Q: What are the two sequences?

A: The target is a WXG100 family type VII secretion target from an unclassified Butyrivibrio, possibly one domain of it: MKFNYQQTMQQAQNLEQLASDLRSKTKPAIGGVKDNLNAAWTGDSGKAFIRFLGEVESDMDAKAKYLKNVSDYLKKTAKKIKQAEEAAKRSAAGIS

The starting binder is an antibody Fv, numbered sequentially along each chain: VH: QVQLVQSGAEVKKPGASVKVSCKASGYTFTDYGMHWVRQAPGQGLEYMGWILPGLGISNYAQKFQGRVTMTRDTSISTVYMEVRRLRSDDTAVYYCATLGYRIYVWGQGTLVTVSS VL: DIVMTQSPSSLSASVGDRVTITCRASQNIENYLHWYQHEPGKAPKLLIYAASNLKGGVTSRFSGSGSGTDFTLTISTLQPEDFATYYCLQDDDSLNTFGGGTKVDIK

Modelled complex:
């Protein structure tokens, strides 16, 4: 199976952007709803839902970090494979 | 309810290896990363690297590349961290941790002493 | 690796004092910086996440500020239980990095 450097790097970059969007867009939106509801919905049901939103917000941060880690792993792996292929080509050229 | 329980203290000689376990409970083990941090006597906290147990992939801080290996057994929700070719300056308390702020949990720490 | 430069490395203070601790990152880390309190014999405790957000259950005497490369942890009115070592942690790169720590001692 051939290694596709460019496609691997592109999908790693897409994963990094997805992680960034979760942290910069989705997570703050949840935080905003949570803050507004804290004043508007003061009973036991409101407190429970705000706690639930806090759990969702925290999980979004964890998932974003997970995607970032996968992205960085893919980038590192792709660069190592490309470097090994270039070294092999130089050795073959030096022989011929 | 989230809990990380580490294996017990170890005493090793220089050149040996040590493998510390970290058993997780109270959350979906494969959904989150696990991090390892150590603290040598009189020193600050030092980040070692991470493993993603669901995928079995890991990355290590530059200082530990080539000497540290992290593995896992998803059937028992356990991560392992191994340091090879131990030196006296590897004496430290080693922690596993989930570093998310809503799921913030550290193991109790494992003292590894390296002495001749 | 992103280098975190934390200062001071130690300080002496009295109960009631205002304490300020700083971290500087070797590159822009936006607001992906966390502050931990560490007491000997215990696991580190998260105080502040994402530069300025107080973790639930943590006393409001602790506050954080900053973004980009310069960050500050402030203890408004130091209490006996606050004598510990404090660490910043960058969470922008997949490989995290701690600052060198700041030990806060009783004067």
């Amino acid at each position: 199976m051939k290694f596709n450097y460019q496609q691997t790097m592109q999908q790693a970059q897409n994963l990094e952007q997805l992680a960034s969007d979760l942290r910069s867009k989705t997570k703050p939106a949840i935080g905003g709803v949570k803050d507004n509801l804290n004043a508007a919905w003061t009973g036991d049901s409101g407190k429970a839902f705000i706690r639930f939103l806090g759990e969702v917000e925290s999980d979004m941060d964890a998932k974003a970090k997970y995607l970032k880690n996968v992205s960085d792993y893919l980038k590192k792996t792709a660069k190592k494979i490309k470097q090994a292929e270039e070294a092999a080509k130089r050795s073959a050229a030096g022989i011929s | 309810q989230v809990q990380l329980v580490q294996s017990g203290a170890e005493v090793k000689k220089p050149g040996a290896s040590v493998k510390v376990s970290c058993k997780a409970s109270g959350y979906t083990f494969t959904d989150y990363g696990m991090h390892w941090v150590r603290q040598a006597p009189g020193q600050g906290l030092e980040y070692m690297g991470w493993i993603l147990p669901g995928l079995g992939i890991s990355n290590y801080a530059q200082k530990f590349q080539g000497r540290v290996t992290m593995t896992r057994d998803t059937s028992i929700s356990t991560v392992y961290m191994e340091v090879r070719r131990l030196r006296s300056d590897d004496t430290a308390v080693y922690y596993c941790a989930t570093l998310g702020y809503r799921i913030y949990v550290w193991g109790q720490g494992t003292l590894v002493t390296v002495s001749s | 690796d992103i280098v975190m430069t934390q200062s001071p490395s130690s300080l002496s203070a009295s109960v009631g004092d205002r304490v300020t601790i700083t971290c500087r990152a070797s590159q822009n880390i936006e607001n992906y910086l966390h502050w931990y309190q560490h007491e000997p014999g215990k696991a580190p405790k998260l105080l502040i996440y994402a530069a300025s957000n107080l973790k639930g259950g943590v006393t409001s005497r602790f506050s954080g500020s900053g973004s980009g490369t310069d960050f500050t942890l402030t203890i408004s009115t130091l209490q006996p239980e606050d004598f510990a070592t404090y660490y910043c942690l960058q969470d922008d790169d997949s490989l995290n990095t701690f600052g060198g720590g700041t030990k806060v001692d009783i004067k």

Q: Where is the site?

A: On the target's helices, mainly from S58 to K76, plus R23. Heavy-chain CDR-H2 lies against target Y66, N69 and Y73, while light-chain CDR-L3 meets target R23, K65 and D72. Every structure and outcome here is computed, not measured.

Q: What do heavy-chain L52M and I57L, with light-chain Y32H, do in the first trial?

A: Predicted affinity decreases. Originally heavy-chain L52 rests on target Y66 and N69, heavy-chain I57 on target Y73, and light-chain Y32 on target R23. The variant cannot be placed reliably. Side-chain shape may matter here, but no edit is isolated.

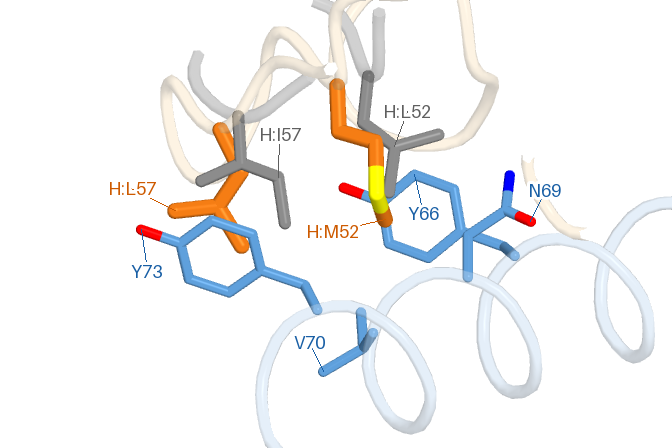
Heavy-chain L52M and I57L near target Y66, N69, V70 and Y73, with old side chains gray, new ones orange and target residues blue. Each close-up shows one of several predicted models, with close polar atoms joined by dashes; the text follows the consensus of the predictions, so the two can differ.

Q: And heavy-chain I57V with light-chain S94W and N96H?

A: The variant is a much poorer predicted binder, with no dependable pose. In the starting design, light-chain S94 and N96 hydrogen-bond to target D72 and K65 respectively. Rings may crowd those polar spots, while valine offers target Y73 less surface.

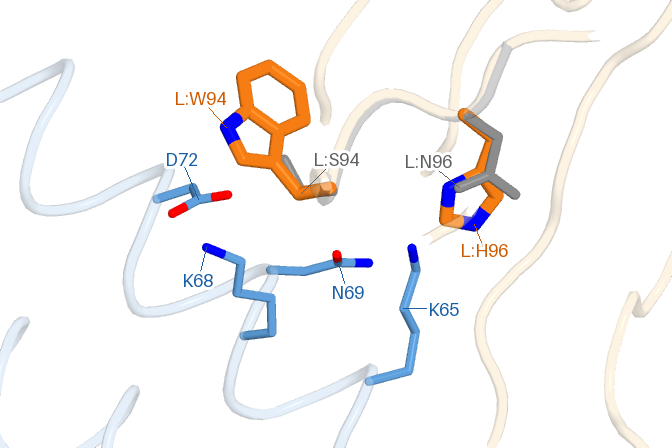
Light-chain S94W and N96H, overlaid on the earlier pose, near target K65, K68, N69 and D72.

Q: What about heavy-chain Y32V and W50L with light-chain N96Q?

A: Predicted affinity holds about level, so the start remains the running best. Valine loses the tyrosine's contacts with target D59 and A62, and glutamine only grazes target K65. Leucine still meets target N69, and new hydrogen bonds from heavy-chain N59 to that residue may compensate.

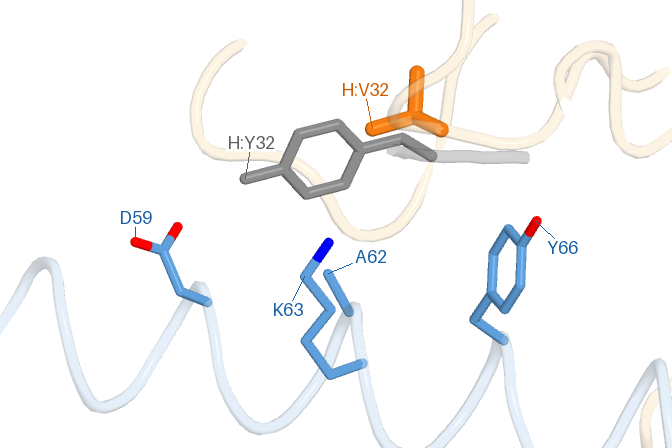
Heavy-chain Y32V near target D59, A62, K63 and Y66.

Q: How do light-chain E30D and D92Y fare?

A: Predicted affinity rises, and this becomes the running best. Light-chain position 30 has no lasting contact either way, and 92 only brushes target K68 before and after. Heavy-chain R102 gains a salt bridge to target D59, so the benefit may be indirect.

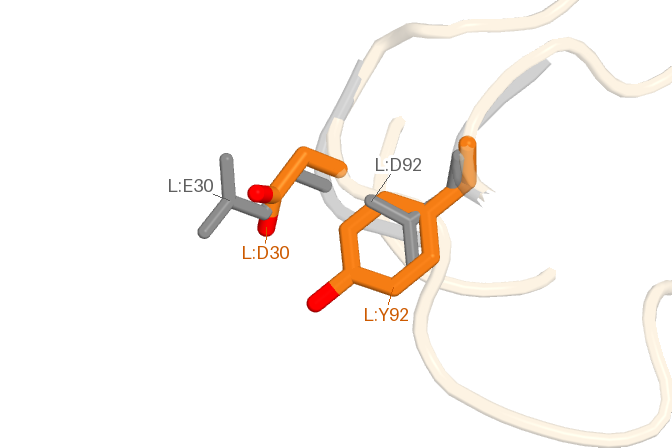
Light-chain D92Y and E30D, with no target residue close enough to draw.

Q: What happens with heavy-chain L55K and Y101T?

A: The design is predicted to bind far worse, and its placement becomes uncertain. The leucine lies against target Y66 in the running best, and the tyrosine against target D61. Charging the first contact or shrinking the second could be responsible.

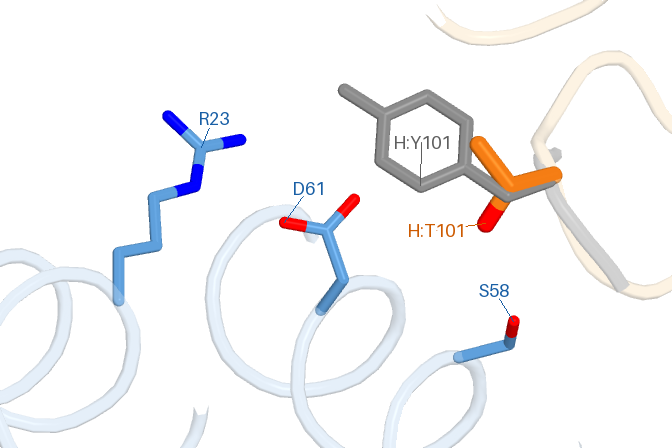
Heavy-chain Y101T near target R23, S58 and D61.

Q: And light-chain D91R with D93K, in CDR-L3?

A: Predicted affinity falls sharply, leaving no trustworthy pose. Light-chain D91 forms salt bridges with target R23 and K65, which would probably repel an arginine. Lysine at light-chain 93 might ease the like-charge pairing with target D72, but any benefit is hidden.

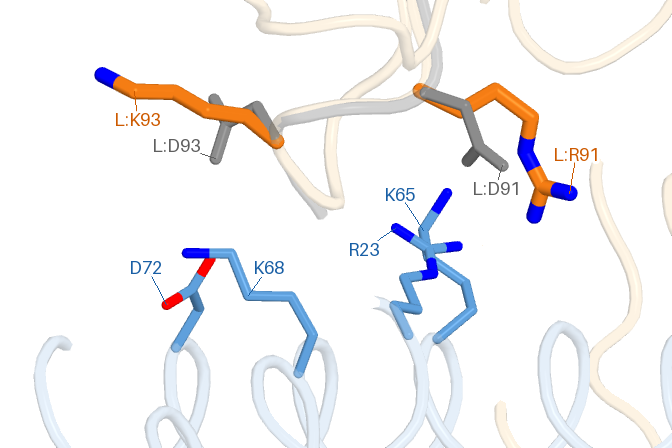
Light-chain D91R and D93K, overlaid on the earlier pose, near target R23, K65, K68 and D72.

Q: What about heavy-chain T30S, D31T and I57T?

A: This variant is far inferior by the computed score and has no settled pose. Heavy-chain T30 and D31 only skim the target, whereas heavy-chain I57 covers target V70 and Y73. A smaller, polar threonine on that hydrophobic patch is the likeliest cause.

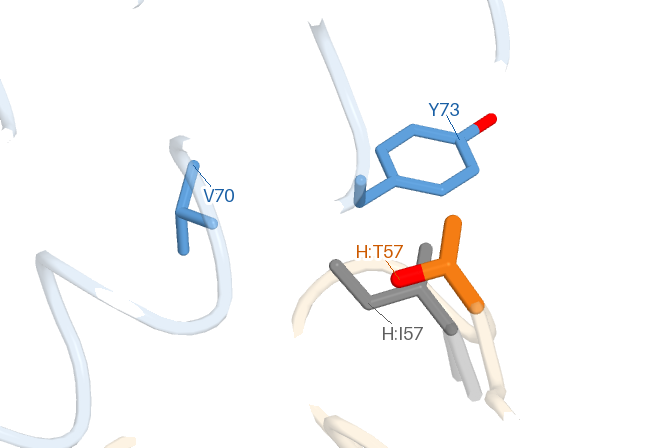
Heavy-chain I57T near target V70 and Y73.

Q: How about light-chain D91F and S94Y?

A: Predicted affinity decreases greatly, and the binder's position is unresolved. Phenylalanine cannot replace the salt bridges to target R23 and K65, and tyrosine may be too bulky for the serine's place beside target N69 and D72.

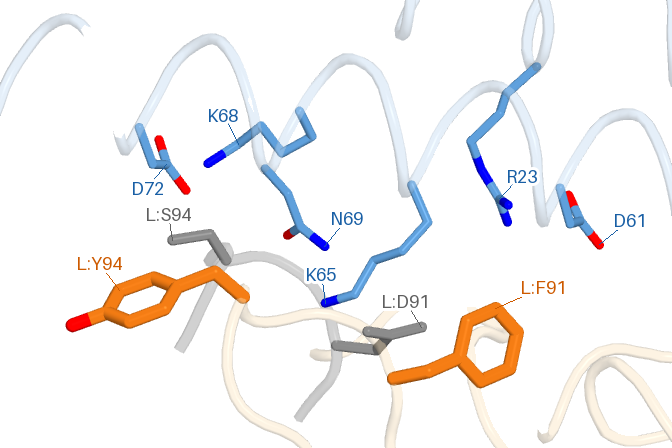
Light-chain S94Y and D91F near target R23, D61, K65, K68, N69 and D72.

Q: What do heavy-chain Y32T and R102K with light-chain D93V do?

A: Predicted binding is about the same, and the running best stands. Threonine gives up contact with target A62. Lysine keeps the salt bridge to target D59 but loses the one to E55. Valine removes an acid near target D72 and hydrogen-bonds through its backbone to target K65. Gains and losses may cancel.

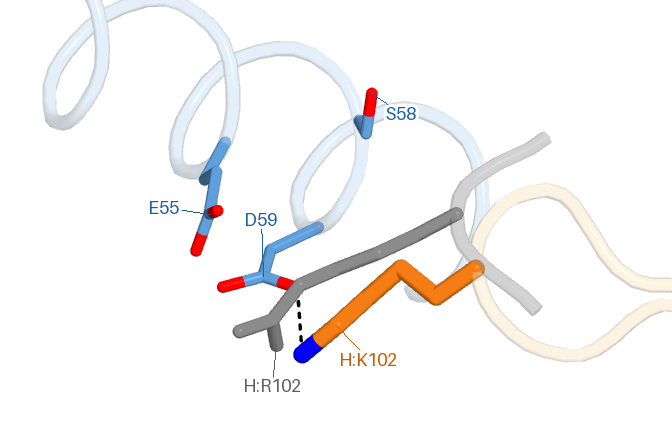
Heavy-chain R102K near target E55, S58 and D59.

Q: And heavy-chain D31E with light-chain I29V?

A: Predicted affinity hardly moves, so neither is kept. Either acid only grazes target K63 and Y66, and light-chain 29 makes no sustained contact. Light-chain D93 gains a backbone hydrogen bond to target K65, without evident benefit.

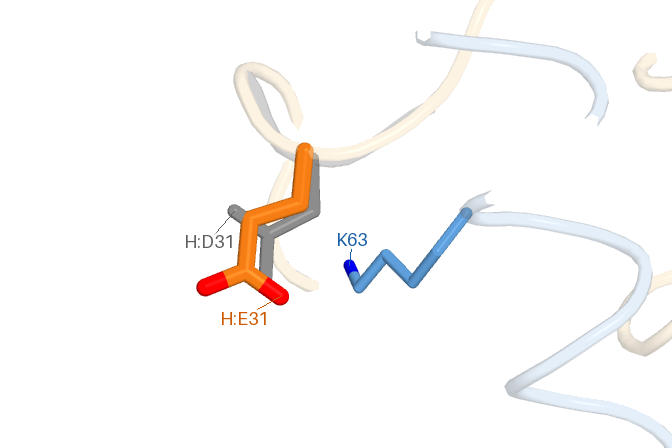
Heavy-chain D31E near target K63.

Q: What if heavy-chain D31E comes with light-chain N53S?

A: The prediction is essentially unchanged, as is the running best. The glutamate stays peripheral, the same backbone bond appears, and light-chain 53, in CDR-L2, has no regular target contact as either residue.

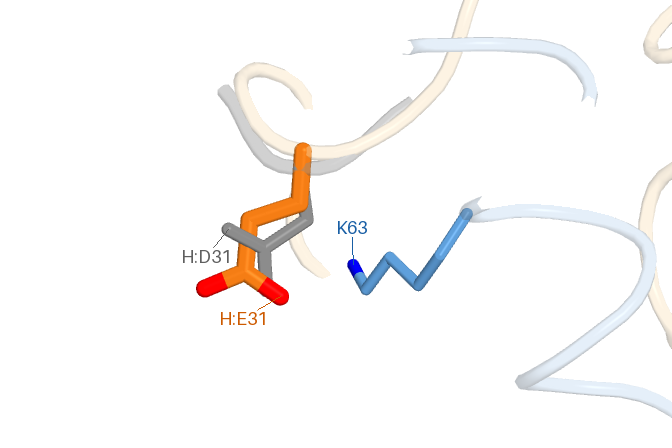
Heavy-chain D31E beside target K63.

Q: What about heavy-chain Y32L and L52R with light-chain Y92I?

A: The result is a far poorer predicted binder that cannot be positioned with confidence. Heavy-chain Y32 contacts target A62, but earlier variants tolerate its replacement, and light-chain Y92 only brushes target K68. Suspicion falls on arginine, which is long and charged, replacing leucine against target Y66.

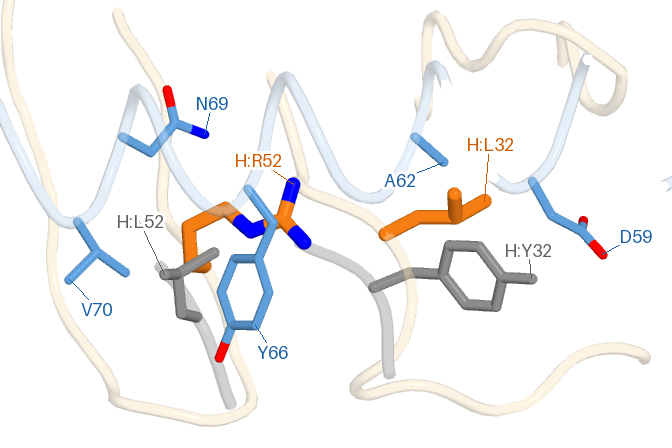
Heavy-chain L52R and Y32L near target D59, A62, Y66, N69 and V70.

Q: And heavy-chain D31E and G100Y with light-chain N31D?

A: Predicted affinity increases greatly, making this the running best. The glutamate still only skims target K63 and Y66, and the other two positions lack persistent contacts before and after. Elsewhere, heavy-chain L52 gains contact with target N69, heavy-chain L99 with target A62, and heavy-chain N59 hydrogen-bonds to target D72. Losses include the salt bridge from heavy-chain R102 to target D59.

Since heavy-chain D31E changes little in earlier pairs, the other edits probably matter more. Replacing a flexible glycine might reshape CDR-H3, but the contacts do not establish a cause.

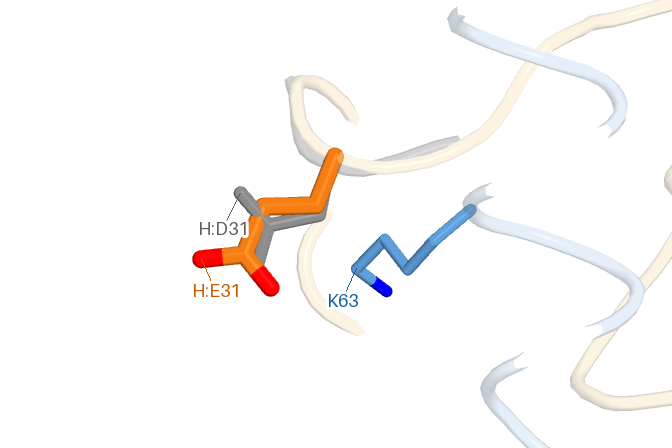
Heavy-chain D31E next to target K63.

Q: How do heavy-chain W50N and L99F with light-chain Y92Q fare?

A: Predicted affinity falls steeply. Asparagine scarcely reaches target N69, which tryptophan covers. Phenylalanine keeps target A62 and K65 and adds D61, while glutamine loses the tyrosine's backbone hydrogen bond to target R23. Hydrogen bonds from heavy-chain N59 and light-chain Y32 also vanish, and heavy-chain R102 nears the like-charged target K27, suggesting a shifted interface.

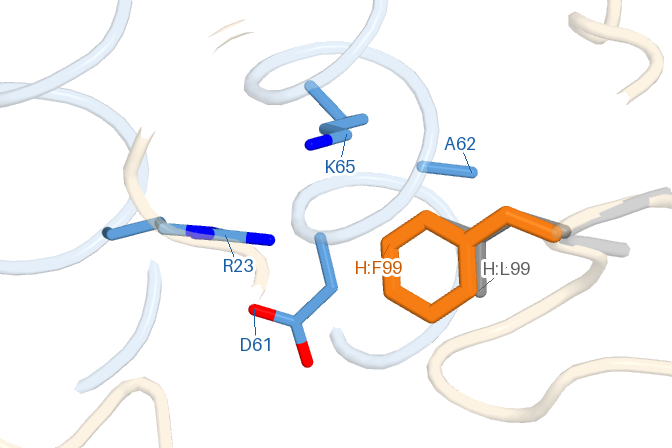
Heavy-chain L99F near target R23, D61, A62 and K65.

Q: What about heavy-chain L52R with light-chain D93I?

A: It is predicted to bind much worse, without a credible pose. The leucine sits against target Y66 and N69, while the aspartate bonds to target K65 through its backbone. An earlier variant tolerates the similar valine at light-chain 93, so arginine is the stronger suspect.

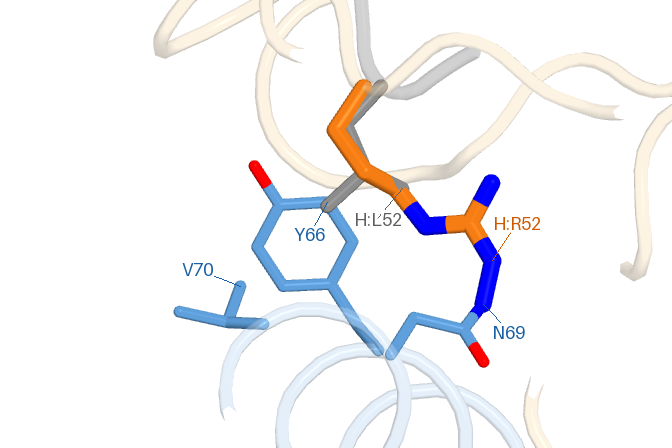
Heavy-chain L52R near target Y66, N69 and V70.

Q: And heavy-chain G33N with light-chain L95V?

A: Predicted affinity decreases markedly, and no reliable pose emerges. The glycine only grazes target Y66, and the leucine target K65. Such light contacts do not explain the loss, though crowding or altered loop shape is possible.

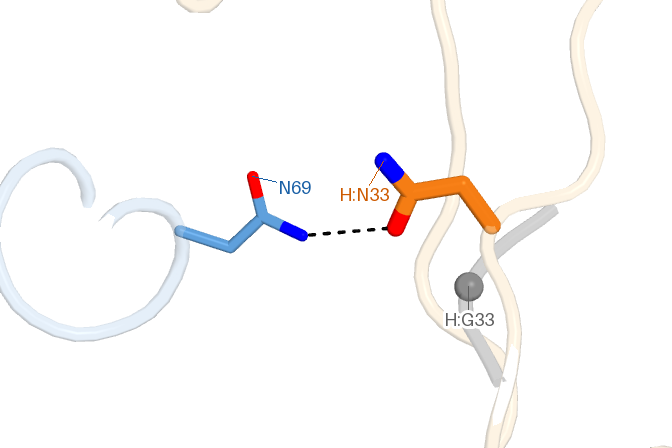
Heavy-chain G33N near target N69.

Q: Which design is best overall?

A: The one carrying light-chain E30D, N31D and D92Y with heavy-chain D31E and G100Y. It is a far better predicted binder than the start, with a moderately confident interface: VH: QVQLVQSGAEVKKPGASVKVSCKASGYTFTEYGMHWVRQAPGQGLEYMGWILPGLGISNYAQKFQGRVTMTRDTSISTVYMEVRRLRSDDTAVYYCATLYYRIYVWGQGTLVTVSS VL: DIVMTQSPSSLSASVGDRVTITCRASQNIDDYLHWYQHEPGKAPKLLIYAASNLKGGVTSRFSGSGSGTDFTLTISTLQPEDFATYYCLQDYDSLNTFGGGTKVDIK

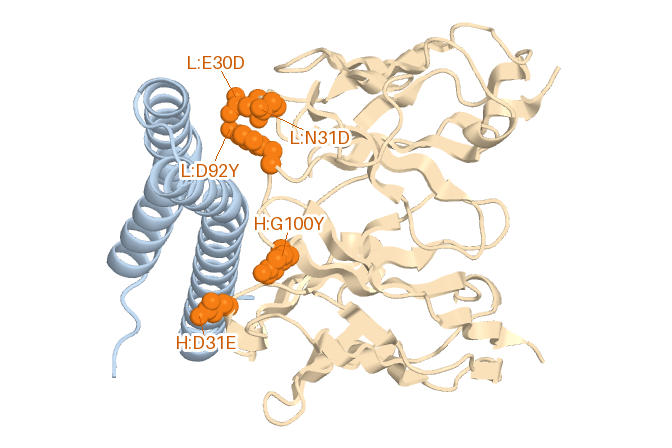
The whole final complex, with the target pale blue, the binder pale orange and side chains that differ from the start as orange spheres.

Q: What does this target want from a binder?

A: The predictions favor hydrophobic cover over target Y66, N69, V70 and Y73, supplied by heavy-chain W50, L52, L55 and I57, with leucine apparently tolerated at 50. Beside that patch, polar heavy-chain N59 hydrogen-bonds to target D72 and K76. In CDR-H3, heavy-chain L99 covers target A62 and K65, while aromatic Y101 and basic R102 face the acidic stretch around target S58.

On the light chain, they favor Y32 against target R23, K27 and D61, and compact polar residues at 91, 94 and 96 near target K65. Light-chain D91 ends up bonding through its backbone, so its early salt bridges may be dispensable.

They disfavor variants with positive charge at heavy-chain 52 or 55, replacements for heavy-chain I57 or G33, basic or aromatic residues at light-chain 91, or large rings at light-chain 94. Both gains come from edits with little direct contact, so positions bordering the interface deserve attention. Because every trial combines edits, each single-position preference remains an inference.